Biochemist: A tyrosine on one of the target's helices meets both antibody chains in the starting model. The target is an orphan protein from Alteromonadales, possibly a single domain of it.

Target sequence: MNLLVSEKCASELKKDNSKITLYEVSQLLQTLEPKTFKSRPDVKKVQDSEQEIYVLKYKSMRMFFTFSKDEDLVLMSTSYN

Starting antibody Fv: VH: EVQLQESGAELMKPGASVKISCKATGYPVKYNAMEWIKQRPGHSLEWIGEILPVFDMIYYNEKVKGKVTFTADASSNTAYMQLSSLTSEDSAVYYCARNQWSKGYWGQGTTLTVSS VL: DIELTQSPATLSVTPGDSVSLSCRASQSVGNNLHWYQQKSHESPRLLIKYASQSVSGIPSRFSGSGSGTDFTLSINSVETEDFGVYFCQQKKTPQSTFGGGTKLDIK

Co-folded model of the target and the binder:
């Protein structure tokens, strides 16, 4: 299993001056497992998407992700509330 | 099928600099954190630092700040650690490692010998 | 720096014994504590992540427990291939540290 990050998402995370550090983000992403992530209370499926896209909620941040056929974690975008 | 291949053993003089490489296959170095670990003969593992290139996230052990520089080259899929101002205390085996996710991967180790 | 103290320094056992190895942190690391095995003349390998989570390809006789400051690696029914040195690592802070190690020897 590998992490893949879109260029857009990487740029958003590097520019962000939120209360959430890049170290926290990197550690949080490492807790996602392809076989168990759906049962997590902090993970929800994005409704009405063509792909199986999920959102991980952490403090004020939402991270949109999916797992590829090869079980690679794909981080697609981030947003803040 | 992830593999980390480190550069060969180095014999260096005090005061010199050395650059150890860690070539990854089976995953992109750009998107995955790489740790560097030192082990002197008969000693514990010593954490040197971590690089996650996509975020420009680089952390060094405070004890080695100023001695060590991490870089990574996405086109060759290779991470590098440079050690400067070598002393005999730098004689050790140096590992690169990816311990993220479901499985950990370690390079075979690079033996550095610093002698006068 | 968060200091990790491993005990005992050496543990001598007979194959088939069950053993527990201790790692104590100088301050809380939550569950961000990981265990590694290093056999003679080999690179270390990851055994347990996040205190108690299994790692792909690691025998089920290895298990981890604890949180905060006190952690235990358990090996149920030690096998001959299990002899070597065991290290803990914390990654709670960007300044990661390793413990001093516990050597598991044949009695």
């Amino acid at each position: 299993m590998n992490l893949l990050v879109s260029e857009k998402c990487a740029s958003e995370l590097k520019k962000d001056n939120s209360k959430i550090t890049l170290y926290e983000v990197s550690q949080l992403l490492q807790t996602l497992e392809p076989k168990t992530f759906k049962s997590r209370p902090d993970v929800k499926k994005v409704q009405d998407s063509e792909q199986e896209i999920y959102v991980l909620k952490y403090k004020s941040m939402r991270m949109f992700f999916t797992f590829s056929k090869d079980e690679d974690l794909v981080l697609m975008s981030t947003s803040y509330n | 099928e992830v593999q980390l291949q480190e550069s060969g053993a180095e014999l260096m003089k005090p005061g010199a600099s050395v650059k150890i490489s860690c070539k990854a296959t089976g995953y992109p170095v750009k998107y995955n954190a790489m740790e560097w670990i030192k082990q002197r003969p008969g000693h514990s593992l010593e954490w040197i630092g971590e690089i996650l290139p996509v975020f420009d996230m680089i952390y060094y052990n405070e004890k080695v700040k100023g001695k060590v520089t991490f870089t990574a080259d996405a086109s060759s899929n290779t991470a590098y650690m440079q050690l400067s101002s070598l002393t005999s205390e730098d004689s050790a085996v140096y590992y690169c490692a990816r311990n993220q996710w479901s499985k950990g991967y370690w390079g075979q180790g690079t033996t550095l010998t610093v002698s006068s | 720096d968060i200091e990790l103290t491993q005990s005992p320094a050496t543990l001598s056992v007979t194959p088939g014994d069950s053993v527990s190895l201790s790692c104590r942190a100088s301050q809380s690391v939550g569950n961000n504590l990981h265990w590694y095995q290093q056999k003679s003349h080999e690179s270390p390998r990851l055994l347990i992540k996040y205190a108690s989570q299994s790692v792909s390809g690691i025998p089920s006789r290895f298990s981890g427990s604890g949180s905060g400051t006190d952690f235990t690696l358990s090996i149920n029914s030690v096998e001959t291939e299990d002899f070597g040195v065991y290290f803990c690592q914390q990654k709670k802070t960007p300044q990661s540290t390793f413990g001093g190690g516990t050597k598991l020897d044949i009695k």

Structural biologist: That is the target's Y23, numbering sequentially along each chain. Every structure and outcome here is computed, and none has been confirmed by experiment. Each mutant is compared with the working design, the best so far.

Biochemist: Heavy-chain Y59 rests on the target's Y23, and heavy-chain W101 on its M1, L3, L29, Q30 and L73. Does Y59I/W101H leave binding unchanged?

Structural biologist: Yes, predicted binding is about the same, so we keep the starting design. I59 still meets Y23, while H101 keeps only M1 and Q30. The tryptophan's leucine contacts seem dispensable here.

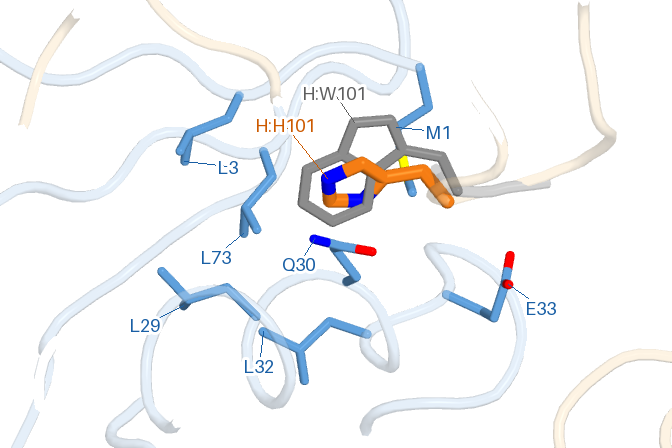
Heavy-chain W101H near the target's M1, L3, L29 and Q30, with the old side chain gray, the new one orange and target residues blue. Throughout, dashed lines are the polar contacts of just the one model drawn; a bond that most other predictions lack is treated as absent in the text.

Biochemist: Heavy-chain F55 lies against the target's A10, L13 and L22. Would F55Y help or hurt the interaction?

Structural biologist: Hurt, in the prediction. Y55 hydrogen-bonds to the target's L3 and V5 backbone but leaves L13, and neighboring contacts rearrange. Accommodating a hydroxyl in this greasy patch may cost more than the bonds repay.

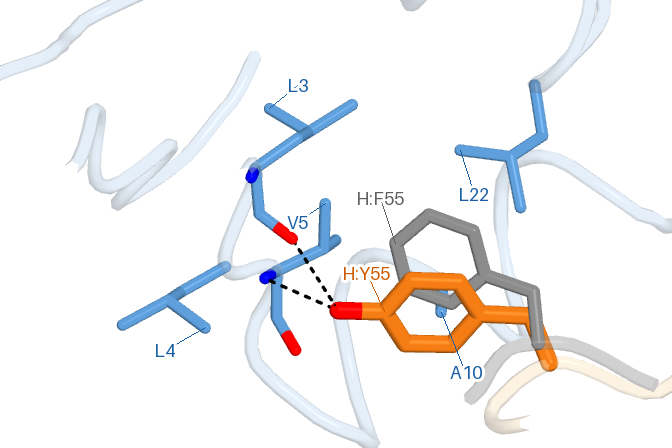
Heavy-chain F55Y near the target's L3, V5, A10 and L22, with the old binder laid onto the new pose.

Biochemist: Light-chain P94 sits against the target's Y23. Can I order P94G without worrying about losing binding?

Structural biologist: No, predicted binding drops. The model cannot place this mutant reliably. Proline offers a ring for packing and stiffens CDR-L3, and glycine plausibly gives up both advantages.

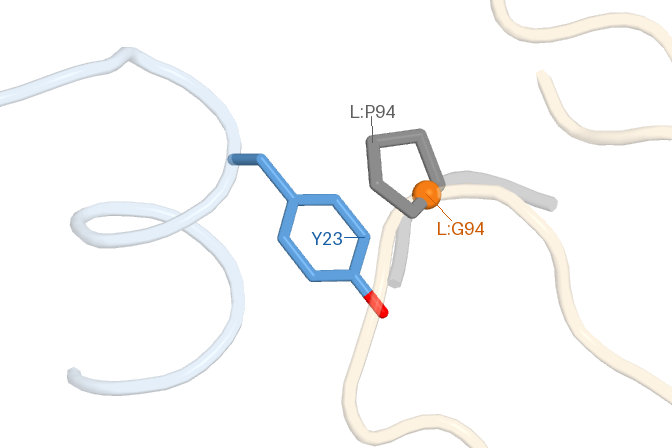
Light-chain P94G beside the target's Y23.

Biochemist: Would heavy-chain W101Y, with a smaller ring facing the target's M1, Q30 and leucines, bind weaker or stronger?

Structural biologist: Probably neither; they are modelled as roughly equal. Y101 holds M1, L3 and Q30 and lets go of L29 and L73, again suggesting that tryptophan's full reach is optional.

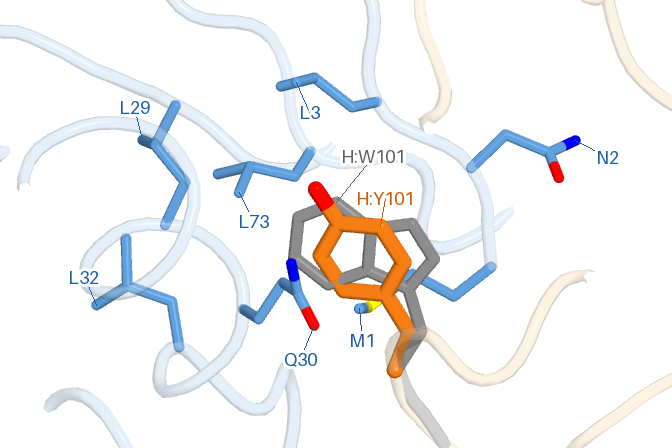
Heavy-chain W101Y near the target's M1, L3, L29, Q30 and L73.

Biochemist: Heavy-chain M57 covers the target's L22, Y23 and S26, next to heavy-chain F55 on the A10 patch. Does F55L/M57F leave binding unchanged?

Structural biologist: Yes, essentially, as computed. L55 keeps only A10, F57 takes over the methionine's partners, and CDR-H1 rearranges its hydrogen bonds. Both positions stay hydrophobic, which may be enough.

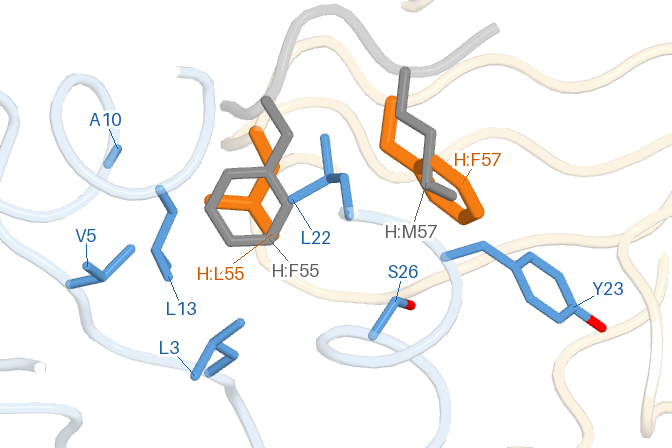
Heavy-chain F55L/M57F near the target's A10, L13, L22, Y23 and S26.

Biochemist: Heavy-chain Y31 lies on the target's L4 and V5, and heavy-chain N32 hydrogen-bonds to its L3 backbone. Would Y31H/N32T help or hurt?

Structural biologist: Neither, really, by prediction. H31 packs along L3 through V5 and picks up the backbone bond, while T32 bonds to the target's N2. The pair appears to redistribute the same work.

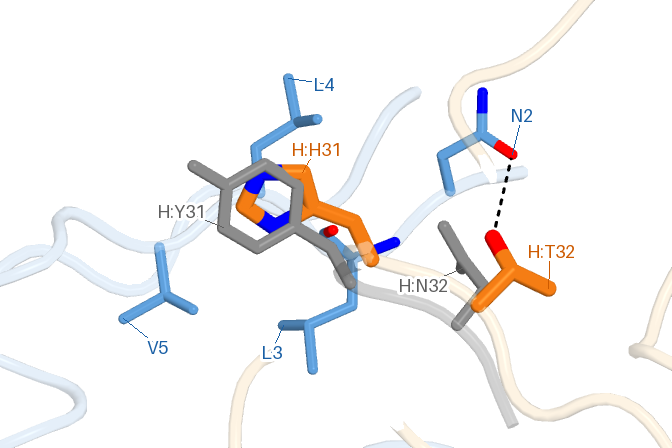
Heavy-chain Y31H/N32T along the target's N2, L3, L4 and V5.

Biochemist: Light-chain K91 bonds through its backbone to the target's Y23, and heavy-chain W101 spans the M1 and Q30 patch. Can I safely order heavy-chain W101V with light-chain K91H?

Structural biologist: No, predicted binding falls sharply, and no trustworthy pose emerges. Valine may be too short for the patch, or histidine may disturb CDR-L3; the pair cannot tell us which.

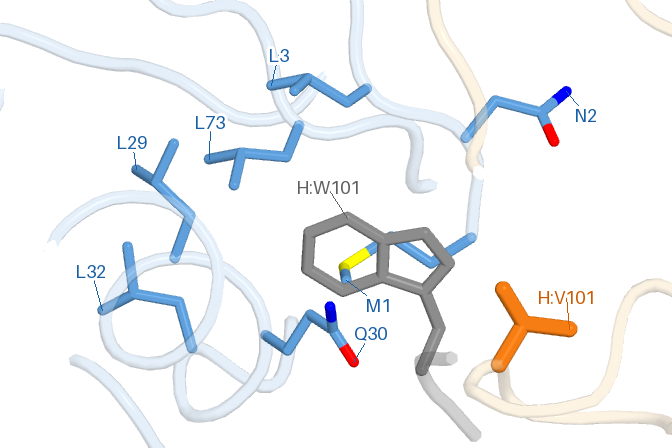
Heavy-chain W101V near the target's M1, L3, L29, Q30 and L73.

Biochemist: Would heavy-chain Y31M/W101M bind weaker or stronger, without the rings on the target's L4 and V5 and its M1 patch?

Structural biologist: About equally, the model suggests. M31 keeps L4, and M101 reaches M1, L3, Q30 and L73, though heavy-chain Q100 slips off Q30. A long, flexible side chain can apparently stand in for tryptophan.

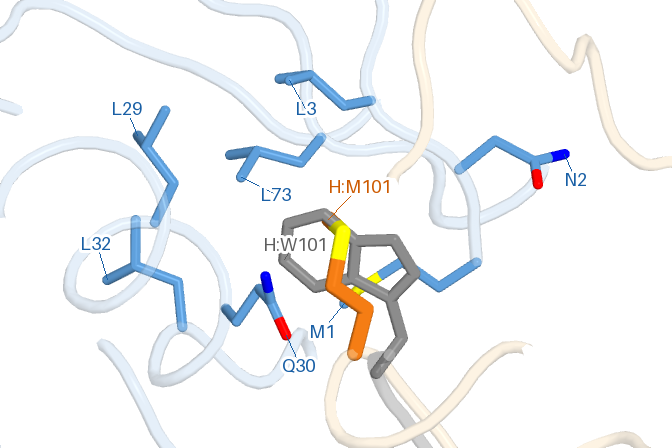
Heavy-chain W101M near the target's M1, L3, Q30 and L73.

Biochemist: Heavy-chain L52 only grazes the target's S26. Does L52F leave binding unchanged?

Structural biologist: No, predicted binding goes up, and this becomes the working design. F52 packs against both L3 and S26, probably filling space between the target's first strand and the helix that leucine left open.

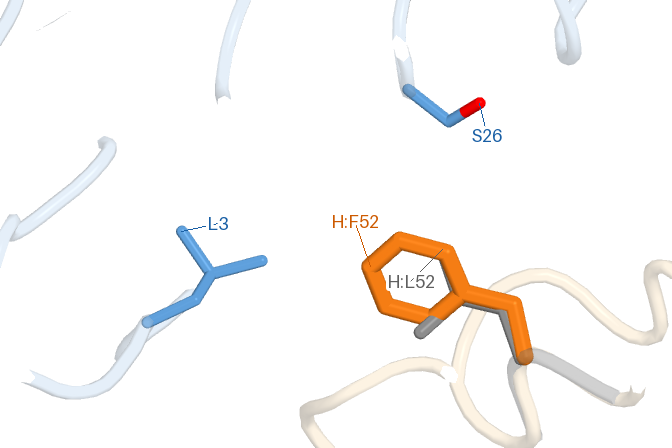
Heavy-chain L52F beside the target's L3 and S26.

Biochemist: Would light-chain P94L, replacing the proline on the target's Y23, help or hurt?

Structural biologist: It is predicted to hurt badly, and the pose becomes uncertain. Since neither glycine nor hydrophobic leucine substitutes, I infer that proline's particular shape or backbone constraint matters.

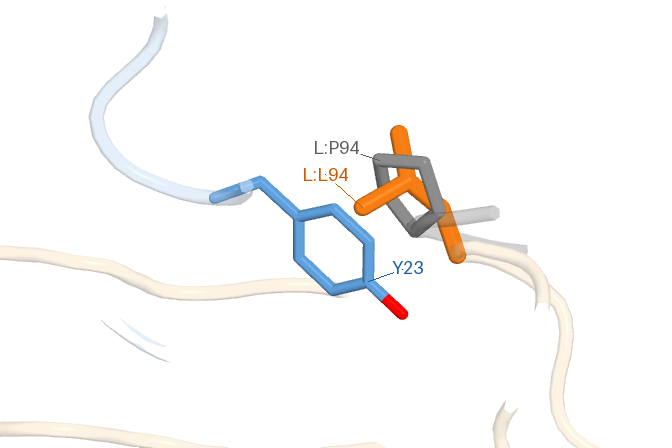
Light-chain P94L beside the target's Y23.

Biochemist: Heavy-chain Y27 leans on the target's N2, while heavy-chain P28 has no consistent contact. Can I order Y27I/P28G without risking binding?

Structural biologist: Yes, predicted binding improves greatly, and we carry both forward. I27 just brushes M1 and N2, but the G28 backbone now hydrogen-bonds to N2. Heavy-chain F55 gains the target's V5, while heavy-chain N32 and R98 lose their bonds to L3 and N2, respectively. Replacing proline frees a backbone NH and may let the loop settle, although either mutation could contribute.

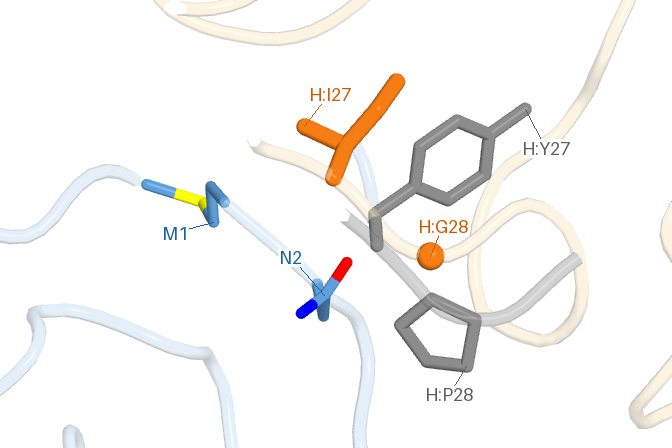
Heavy-chain Y27I/P28G beside the target's M1 and N2.

Biochemist: Heavy-chain I27 now skims the target's M1 and N2, and heavy-chain F52 packs on its L3 and S26. Would I27W/F52N bind weaker or stronger?

Structural biologist: Weaker, the model expects. W27 adds no real contact, and N52 loses L3 and hardly reaches S26 or Q30. Losing the ring's packing is a likely cause, though the mutations are not separated.

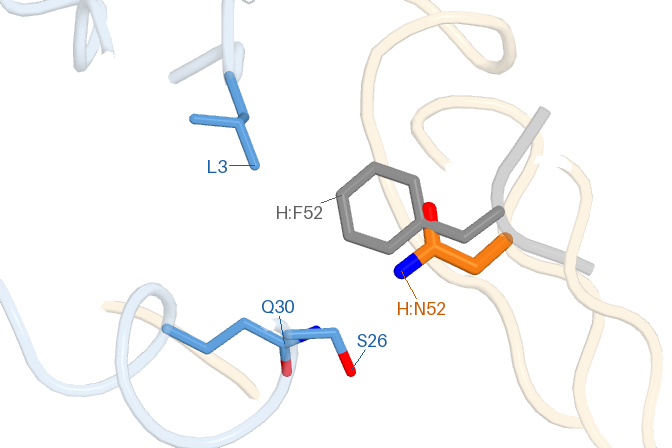
Heavy-chain F52N near the target's L3, S26 and Q30.

Biochemist: Does heavy-chain F52W, enlarging the ring on the target's L3 and S26, leave binding unchanged?

Structural biologist: No, computed binding goes down. W52 keeps both and adds Q30, but heavy-chain F55 loses the target's V5 and heavy-chain M57 loses its Y23. The larger ring may crowd its neighbors, so phenylalanine looks about the right size.

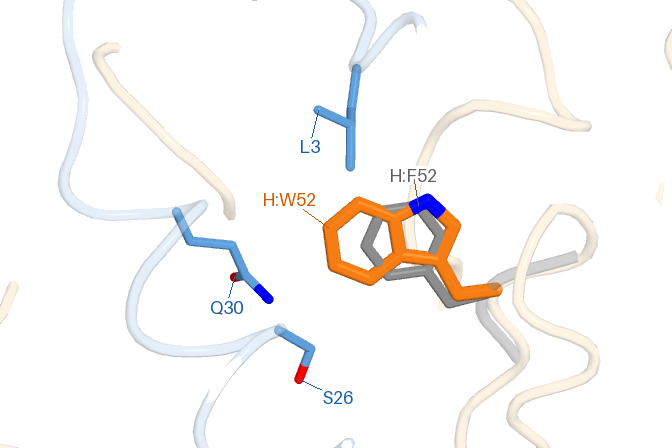
Heavy-chain F52W near the target's L3, S26 and Q30.

Biochemist: Heavy-chain Y59 still rests on the target's Y23. Would Y59W help or hurt?

Structural biologist: Hurt, and by a large predicted margin. W59 still packs on Y23, so the contacts don't explain it. With isoleucine tolerated earlier in a pair, excess bulk is my guess.

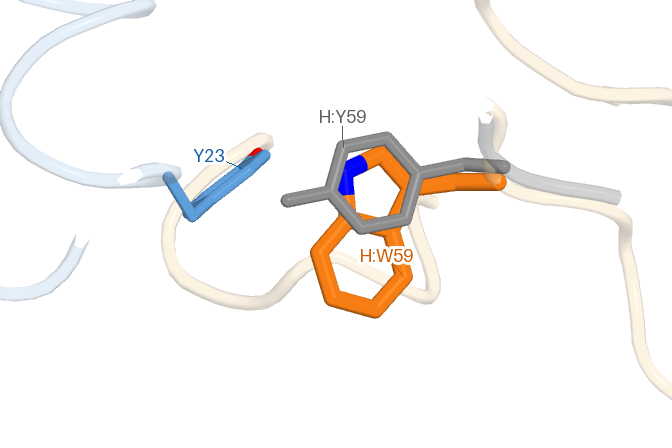
Heavy-chain Y59W beside the target's Y23.

Biochemist: Heavy-chain D56 forms a salt bridge with the target's K14, and heavy-chain M57 covers its L22, Y23 and S26. Can I order D56E/M57I without losing binding?

Structural biologist: No, binding is expected to drop. E56 keeps the bridge and packs on K14, but I57 retains only L22. Short, branched isoleucine may lack the reach of methionine or phenylalanine, though glutamate could share the blame.

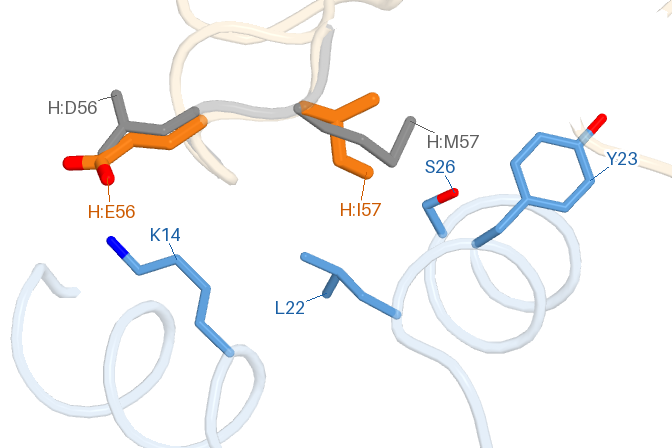
Heavy-chain D56E/M57I near the target's K14, L22, Y23 and S26.

Biochemist: Heavy-chain F55 now contacts the target's L3, V5, A10, L13 and L22, while light-chain K92 scarcely meets its Y23. Would heavy-chain F55L with light-chain K92E bind weaker or stronger?

Structural biologist: Stronger, by prediction, so this is the new working design. L55 settles on L3 and S26, E92 remains peripheral, and heavy-chain W101 gains a hydrogen bond to the target's L29 backbone. A subtle reseating or the charge reversal might be responsible. F55L gave no gain when paired with M57F, and neither mutation appears alone.

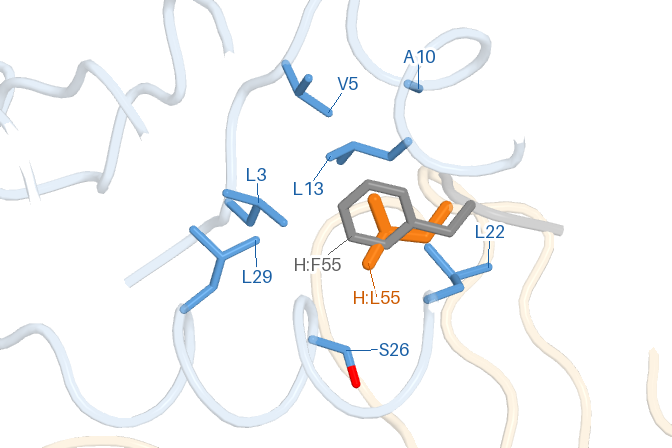
Heavy-chain F55L near the target's L3, V5, A10, L13, L22 and S26.

Biochemist: Heavy-chain G28 bonds to the target's N2 and light-chain K91 to its Y23, both through backbone. Does heavy-chain G28P with light-chain K91R leave binding unchanged?

Structural biologist: No, modelled binding declines. R91 keeps its bond, but P28 merely packs on N2. Heavy-chain N32 also loses its bond to the target's M1, and heavy-chain W101 loses its L32 and E33 contacts. That fits a need for a free backbone NH at 28, without clearing arginine.

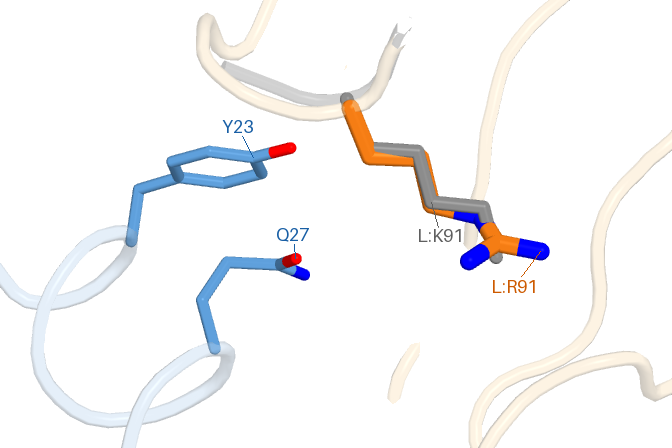
Light-chain K91R near the target's Y23 and Q27.

Biochemist: Which design comes out best overall?

Structural biologist: The one carrying heavy-chain Y27I/P28G/L52F/F55L and light-chain K92E. It is predicted to bind far better than the start, with a confidently modelled interface.

Final design: VH: EVQLQESGAELMKPGASVKISCKATGIGVKYNAMEWIKQRPGHSLEWIGEIFPVLDMIYYNEKVKGKVTFTADASSNTAYMQLSSLTSEDSAVYYCARNQWSKGYWGQGTTLTVSS VL: DIELTQSPATLSVTPGDSVSLSCRASQSVGNNLHWYQQKSHESPRLLIKYASQSVSGIPSRFSGSGSGTDFTLSINSVETEDFGVYFCQQKETPQSTFGGGTKLDIK

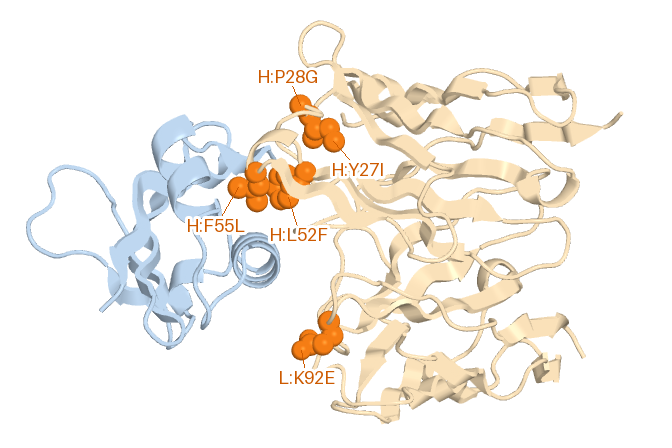
The whole final complex, with the target pale blue, the binder pale orange and side chains that differ from the start as orange spheres.

Biochemist: So what does this target want from a binder?

Structural biologist: Along its N-terminus, the predictions favor hydrogen bonds from CDR-H1, with glycine at heavy-chain 28 alongside isoleucine at 27. Heavy-chain 31 and 32 tolerate some variation. Against the target's L3 and S26, they favor phenylalanine at heavy-chain 52, the clearest single gain, and a nonpolar side chain at 55. Heavy-chain 101 accepts a ring or methionine against the target's M1 and Q30.

Around the target's Y23, they favor proline at light-chain 94, a far-reaching hydrophobic residue at heavy-chain 57, and nothing larger than tyrosine at heavy-chain 59. The best design also keeps salt bridges from heavy-chain D56 to the target's K14 and light-chain K49 to its E33, though neither was tested by removal.

The predictions argue against tryptophan at heavy-chain 52 or 59, tyrosine at heavy-chain 55, and glycine or leucine at light-chain 94. Heavy-chain F52N, M57I, W101V and G28P, and changes to light-chain K91, are suspect only as members of losing pairs. Throughout, fit appears to matter more than added bulk or extra contacts.